Client: The target is a lipoyl-binding domain-containing protein from Chloroflexota: MRGKQYQITVEDEREKRLRAAAGGGVAEGGEFNLKAPMPGLVVAIPVSEGQEIKKGQVLIILESMKMQNELKSPKDGIAERIRVKAGESVEQKQALLSVK

The starting minibinder is: GRREQREYERGARDLRRTFERVADRIDREARRIVEKFADFVEDYFGDPDVEIEQKEQFLDNMRRFLRRDIRDRRAADEIIRAIERLFELARRLQ

Here is the predicted structure of the unmutated complex.
């Protein structure tokens, strides 16, 4: 199956090229501040203060009206300044935690 | 700039028009939820302090929800396409 294997390889290289073109390499410093996309209830925070975080890892699960939002980290780093608890209501764009 | 911002605002109005057009094809509870989505989507996608990957994750979560909870597939797809168009306009603002 030529298409399936080749597509997977092309997507990996394409992703690497896009990241390099954005100037994002491994040295993209700075703090990521996770903000709520809409008001909701914090269902779970499956990470702890000081925990090592990988890109794509779920940091908070937020429920907004029936929609579950899995809020994931866009980068590797350390979870810091977790400002909310499970069971807490949050507003849109409220800062929830940081990944540094 | 100003041109991209005006295009974005037009896309947000088109999203609301899409919701109004399909409103009779979705149940009352889903309609109430979807109507609130337009404001949250416009505000979040249009915020330069929100990283593009976070906007894309929100889009993915909305796709999943809309495909699961709206029985009329064509109505769900119309809504999803309107949100996707607004996301692409938001990318131009970045």
């Amino acid at each position: 199956m030529r298409g399936k294997q080749y597509q997977i390889t092309v997507e990996d290289e394409r992703e690497k090229r896009l990241r390099a073109a954005a100037g994002g390499g491994v040295a993209e410093g700075g703090e990521f501040n996770l903000k709520a996309p809409m008001p909701g209830l914090v269902v779970a925070i499956p990470v702890s203060e000081g925990q090592e975080i990988k890109k794509g890892q779920v940091l908070i699960i937020l429920e907004s009206m029936k929609m579950q939002n899995e809020l994931k980290s866009p980068k590797d780093g350390i979870a810091e300044r977790i400002r909310v608890k499970a069971g807490e209501s949050v507003e849109q764009k409220q800062a929830l935690l940081s990944v540094k | 700039g100003r041109r991209e911002q005006r295009e974005y605002e037009r896309g947000a109005r088109d999203l609301r028009r899409t919701f109004e057009r399909v409103a009779d094809r979705i149940d009352r509870e889903a309609r109430r939820i979807v109507e609130k989505f337009a404001d949250f989507v416009e505000d979040y996608f249009g915020d330069p302090d929100v990283e593009i990957e976070q906007k894309e994750q929100f889009l993915d979560n909305m796709r999943r929800f809309l495909r699961r909870d709206i029985r009329d597939r064509r109505a769900a797809d119309e809504i999803i396409r309107a949100i996707e168009r607004l996301f692409e306009l938001a990318r131009r603002l970045q």

Consultant: All structures and outcomes here are computed predictions, judged at the binding interface, not measurements.

Client: The first mutant has methionine in place of binder Phe37, which touches target Met38, Met65 and Met67, and phenylalanine in place of Tyr44, which touches target Ala36 and Pro37 and hydrogen-bonds to the Lys35 backbone. Rate it as positive, negative or null for predicted affinity.

Consultant: Positive, most likely, so it becomes the parent. Met37 only grazes target Met67. Phe44 loses the hydrogen bond but adds contact with target Lys93, while binder Gln54 switches its backbone bond from target Lys72 to Lys35. Removing the hydroxyl may free that site, though neither mutation is tested alone.

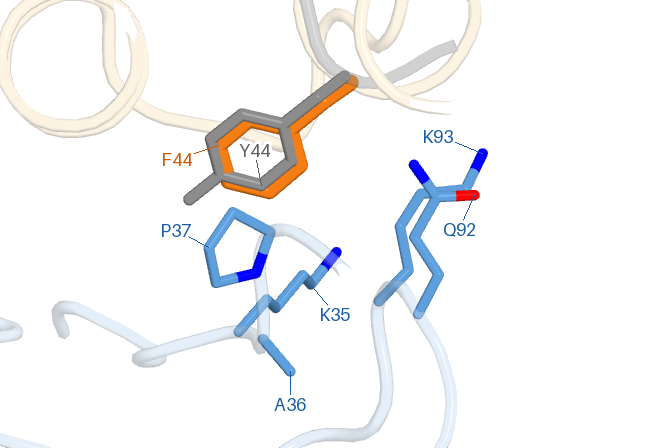
Phenylalanine (orange) in place of Tyr44 (gray), with target Lys35, Ala36, Pro37 and Lys93 (blue). Each close-up shows one of several predicted models, with close polar atoms joined by dashes; only those that persist from model to model count as bonds in the text.

Client: Take glycine in place of Asp43, which brushes target Gln92 and Lys93, and asparagine in place of Gln57, which touches target Lys72 and bonds to its backbone. Does predicted binding get worse or better?

Consultant: Much worse, most likely. Asn57 touches Lys72 without the bond, the binder shifts, and its Phe40 leaves target Pro39 and Gln92. Glycine may loosen the helix carrying Phe40, but the mutations' effects cannot be separated.

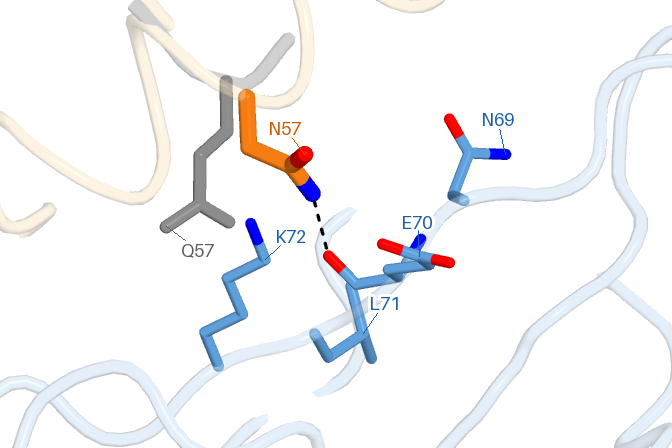
Asparagine in place of Gln57 near target Glu70 and Lys72, with the parent overlaid on the new pose.

Client: Binder Gln54 touches target Phe32 and Leu34 and bonds to the Lys35 backbone; binder Phe65 touches target Met67. How do leucine in place of Gln54 and valine in place of Phe65 affect the thermodynamic favourability of binding?

Consultant: It is predicted to fall sharply. In a shifted pose, Leu54 meets target Pro37 and Leu71, and Val65 meets target Lys66 and Met67. Leucine's side chain cannot hydrogen-bond, so a lost anchor at Lys35 plausibly contributes.

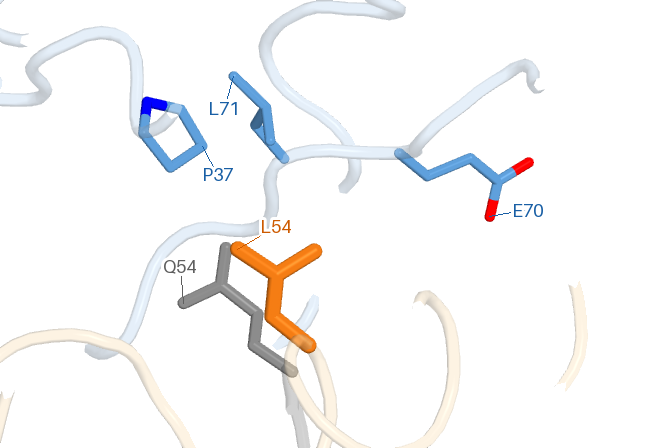
Leucine in place of Gln54 near target Pro37 and Leu71, with the parent overlaid on the new pose.

Client: Consider valine in place of binder Ala38, which has no lasting target contact, and asparagine in place of Gln57, the backbone partner of target Lys72. Positive, negative or null for affinity?

Consultant: Strongly negative, by prediction. Val38 makes no steady contact, and Asn57 touches Lys72 but lacks the bond. The binder moves, losing its Phe40 bond to target Gln92 and its Asp47 contact with target Lys93. The contacts do not reveal what drives the move.

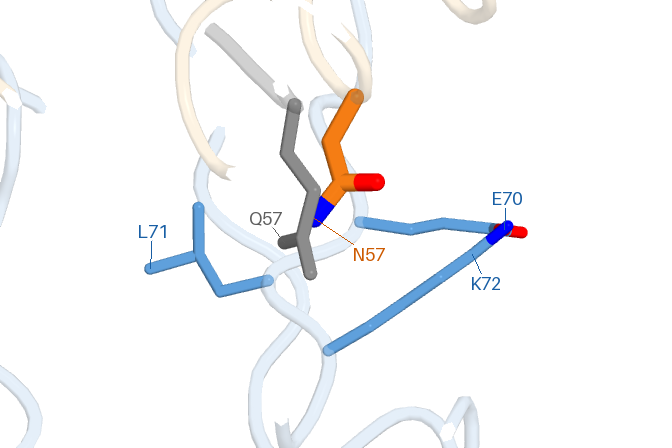
Asparagine in place of Gln57, beside target Glu70, Leu71 and Lys72.

Client: Binder Phe40 lies against target Met38, Pro39, Met65 and Gln92, with a backbone hydrogen bond to Gln92; binder Glu78 has no steady contact. Is binding worse or better with histidine in place of Phe40 and arginine in place of Glu78?

Consultant: Most likely neither, the predictions say, so the parent stays. His40 keeps everything except Met65, and Arg78 remains off the interface. Another flat ring apparently serves about as well.

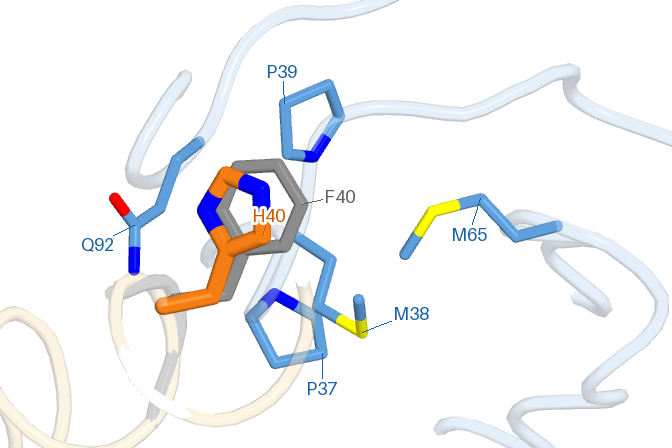
Histidine in place of Phe40, with target Met38, Pro39, Met65 and Gln92.

Client: Now pair histidine in place of that same Phe40 with aspartate in place of Glu20, which lies off the interface. How is the favourability of binding affected?

Consultant: It is essentially unaffected in the model, and neither mutation is kept. Asp20 finds no partner. His40 touches target Met38, Pro39 and Gln92, keeps the backbone bond and adds another hydrogen bond to Gln92. That bond may merely replace one with water.

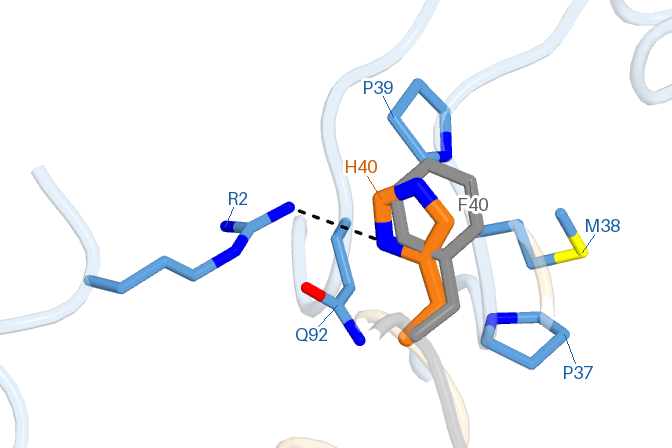
Histidine in place of Phe40 near target Met38, Pro39 and Gln92, with the parent overlaid on the new pose.

Client: Binder Phe44 touches target Ala36, Pro37 and Lys93, while Gln54 engages target Phe32, Leu34 and Lys35. Rate tyrosine in place of Phe44 with glutamate in place of Gln54.

Consultant: Strongly negative for predicted affinity. Tyr44 retains only Pro37, and Glu54 only Phe32. Glutamate lacks glutamine's hydrogen-bond donor, which could explain the lost Lys35 backbone bond, though the restored hydroxyl may also interfere.

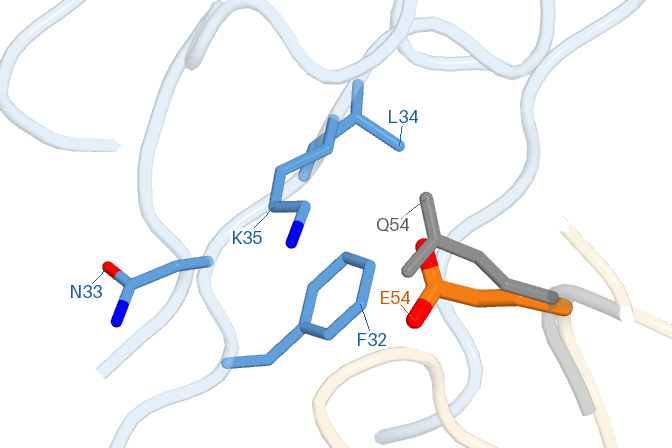
Glutamate in place of Gln54, beside target Phe32, Leu34 and Lys35.

Client: Does binding get worse or better with aspartate in place of the noncontacting Glu20 and asparagine in place of Gln57, which bonds to target Lys72?

Consultant: Better, according to the prediction, and this mutant becomes the parent. Asp20 stays off the interface, while Asn57 bonds to the backbones of both target Glu70 and Lys72. The shorter amide seems to suit this strand, but only in some contexts, since it also appears in two much poorer mutants.

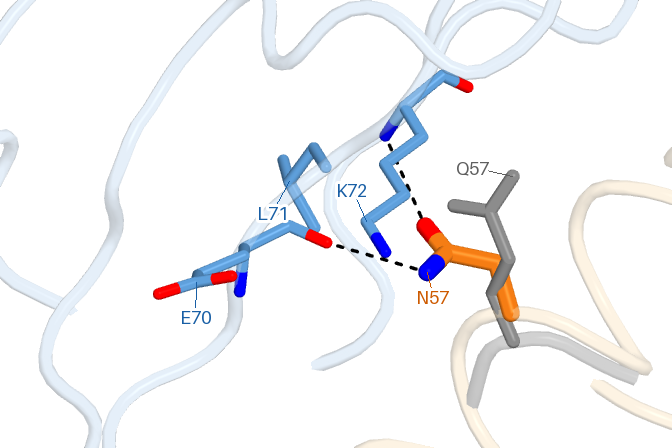
Asparagine in place of Gln57, with target Glu70, Leu71 and Lys72.

Client: Binder Asp43 skims target Gln92 and Lys93, and binder Glu51 rests on target Phe32. What happens to the favourability of binding with asparagine in place of Asp43 and lysine in place of Glu51?

Consultant: It is expected to drop steeply. No reliable pose emerges, so the new contacts are unknown. Both mutations make the binder more positive, which might be unwelcome near the target's lysines.

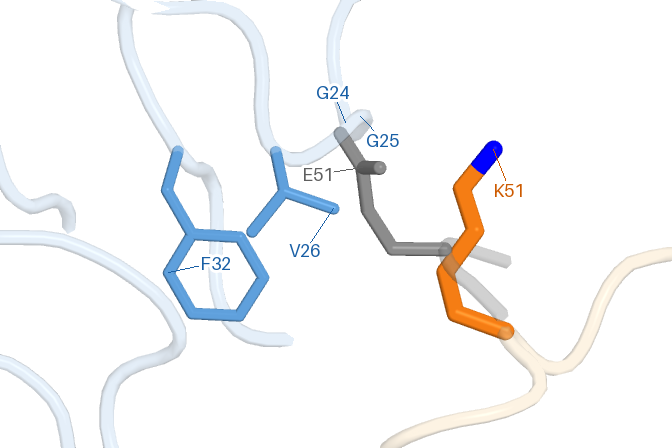
Lysine in place of Glu51, with target Val26 and Phe32.

Client: Rate aspartate in place of Asn57, which bonds to target Glu70 and Lys72, together with tyrosine in place of Arg64, which grazes target Gln68 and Glu70.

Consultant: Strongly negative for modelled affinity, and the binder's placement is uncertain. Aspartate's side chain cannot donate a hydrogen bond to a backbone carbonyl and might repel Glu70, but the tyrosine could contribute too.

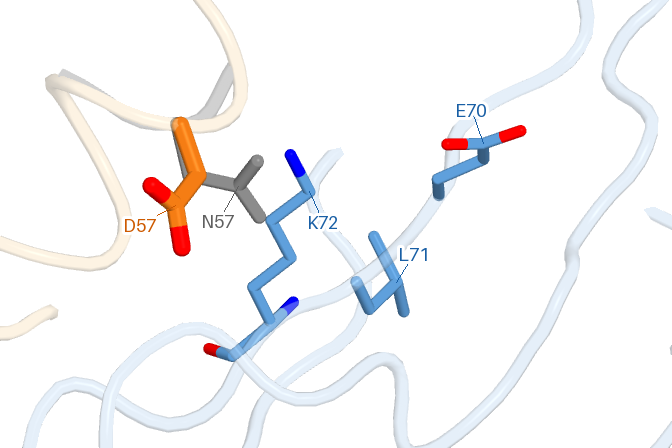
Aspartate in place of Asn57, overlaid on the parent's pose near target Glu70 and Lys72.

Client: Take leucine in place of Asp43, at the fringe of target Gln92 and Lys93, and glutamate in place of Asn57, the partner of target Glu70 and Lys72. Worse or better?

Consultant: Much worse predicted binding, with no trustworthy pose to inspect. Exchanging the amide at 57 for an acid is again a possible cause, although leucine's share is unknown.

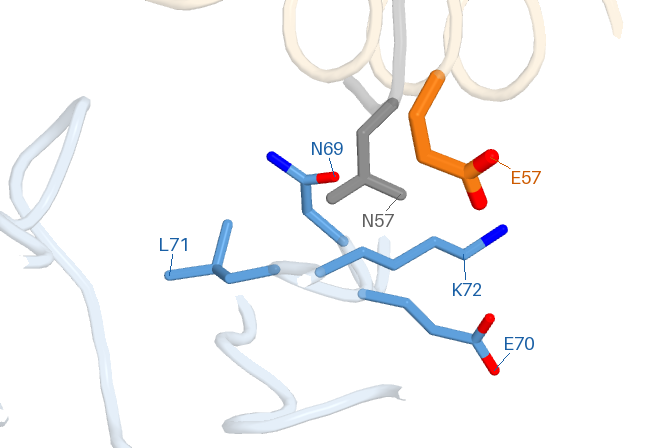
Glutamate in place of Asn57, with target Asn69, Glu70 and Lys72.

Client: Binder Ala38 has no steady contact, while Phe40 touches target Met38, Pro39 and Gln92 and makes a backbone bond to Gln92. How do valine in place of Ala38 and histidine in place of Phe40 affect the favourability of binding?

Consultant: It goes up in the prediction, making this the parent. His40 preserves those contacts, and Val38 makes none. Elsewhere, binder Met37 settles against target Met67, and binder Phe58 reaches target Asn69. Histidine's earlier mutants change little, so valine may adjust helix packing, but the parent differs too, and valine also appears in a poor mutant.

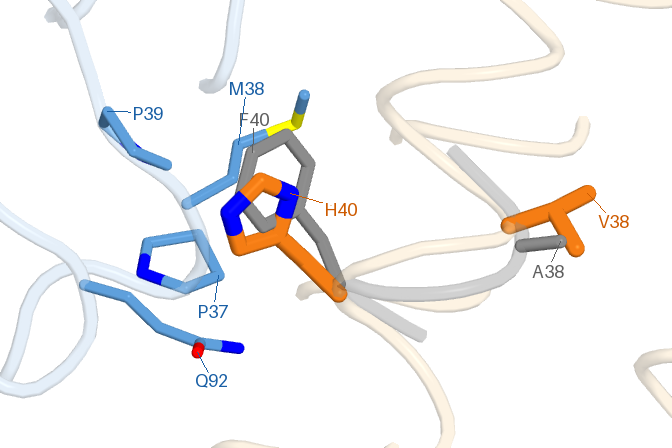
Histidine in place of Phe40 and valine in place of Ala38, with target Met38, Pro39 and Gln92.

Client: Binder Gln54 engages target Phe32, Leu34 and Lys35, and Phe58 covers target Pro37, Met38 and Asn69. Rate phenylalanine in place of Gln54 with tyrosine in place of Phe58.

Consultant: Strongly negative for predicted affinity, without a dependable pose. Phenylalanine removes a hydrogen-bonding amide, and tyrosine brings a hydroxyl to a largely nonpolar patch. Either could spoil the fit.

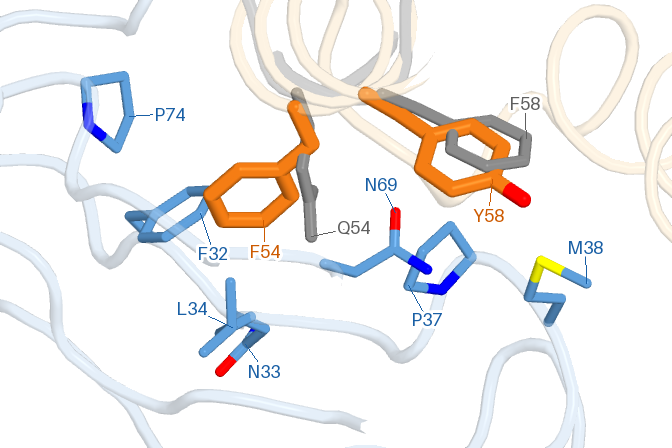
Phenylalanine in place of Gln54 and tyrosine in place of Phe58, overlaid on the parent's pose near target Phe32, Leu34, Pro37 and Met38.

Client: Binder Met37 touches target Met67, and Phe44 touches target Ala36, Pro37 and Lys93. Is predicted binding worse or better with isoleucine in place of Met37 and leucine in place of Phe44?

Consultant: Worse, most likely. Ile37 still reaches Met67, but Leu44 holds only Pro37. This suggests that a broad ring spans the patch better, though isoleucine may also carry a cost.

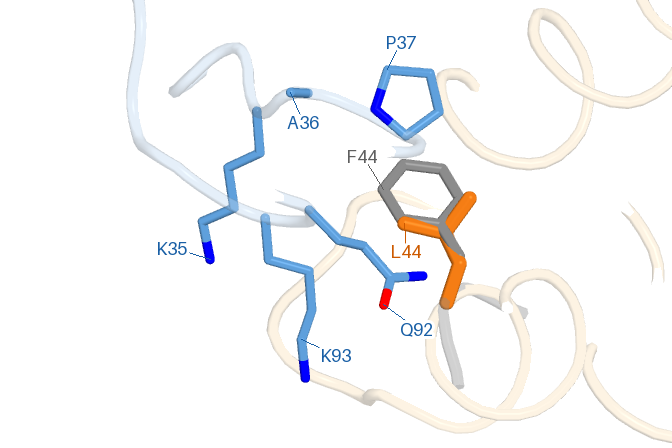
Leucine in place of Phe44, with target Ala36, Pro37 and Lys93.

Client: In this parent, Asp43 and Asp47 both form salt bridges with target Lys93. How do serine in place of Asp43 and tyrosine in place of Asp47 affect the favourability of binding?

Consultant: It is predicted to go down. Ser43 hydrogen-bonds to Lys93 and Tyr47 leans against it, but both salt bridges are gone. Neutral contacts seem a poor substitute for paired charges here.

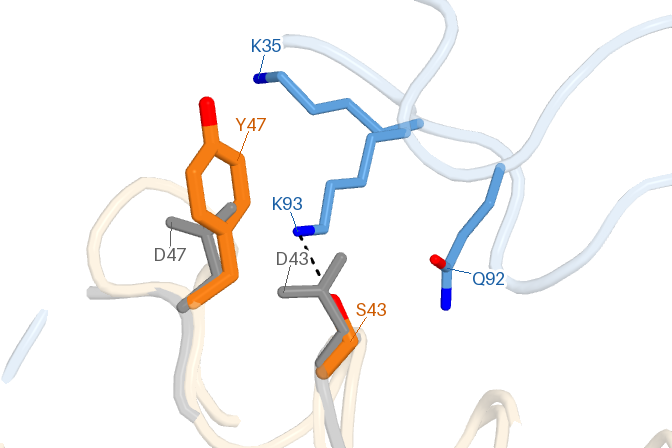
Serine in place of Asp43 and tyrosine in place of Asp47, with target Lys35, Gln92 and Lys93.

Client: Rate lysine in place of binder Arg32, which grazes target Met65, with glutamate in place of Asn57, which bonds to the target backbone at Glu70 and Lys72.

Consultant: Strongly negative for computed affinity. Lys32 has no steady contact, and Glu57 keeps Lys72 but loses Glu70. Binder Asp49 gains a salt bridge to target Lys35, yet binder Glu29 and Asp43 lose theirs, and Gln54 loses its backbone bond. Every mutant with an acid at 57 fares badly, suggesting a mismatch, though each carries another mutation.

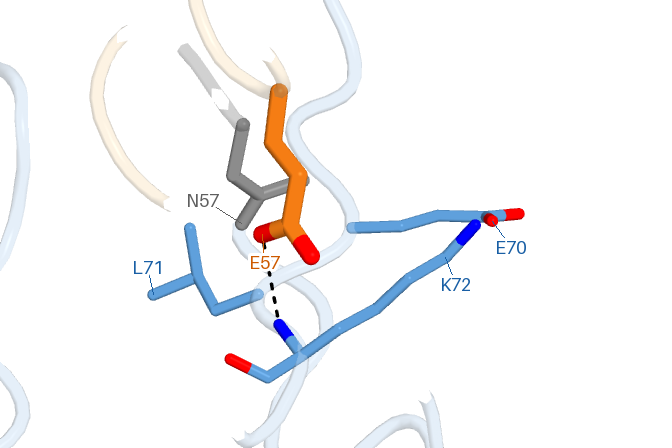
Glutamate in place of Asn57, beside target Glu70, Leu71 and Lys72.

Client: Which design is best overall?

Consultant: The last parent, carrying Asp20, Met37, Val38, His40, Phe44 and Asn57, is predicted to bind far better than the start, with a confidently modelled interface: GRREQREYERGARDLRRTFDRVADRIDREARRIVEKMVDHVEDFFGDPDVEIEQKENFLDNMRRFLRRDIRDRRAADEIIRAIERLFELARRLQ

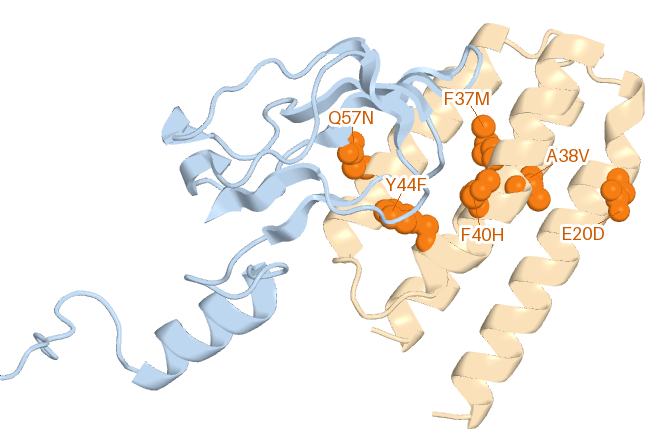
The final complex, with the target pale blue, the binder pale orange and side chains that differ from the start as orange spheres.

Client: What does this target want from a binder?

Consultant: The predictions favour neutral amides that hydrogen-bond to its strand backbones: binder Gln54 to target Lys35, and binder Asn57 to target Glu70 and Lys72. They favour rings over the target loop from Ala36 to Pro39, with phenylalanine at binder positions 44 and 58 and histidine or phenylalanine at 40. Nonpolar binder residues Ile33, Met37, Met62 and Phe65 gather around target Met67. Acids suit the lysines, with binder Asp43 and Asp47 facing target Lys93, and binder Glu29 facing target Lys66.

They disfavour mutants with an acid at binder position 57, an acid or hydrophobic residue at 54, leucine at 44, or the acids removed from 43, 47 or 51. Because the mutations come in pairs, these preferences are inferences, and the same mutation can fare differently with another partner.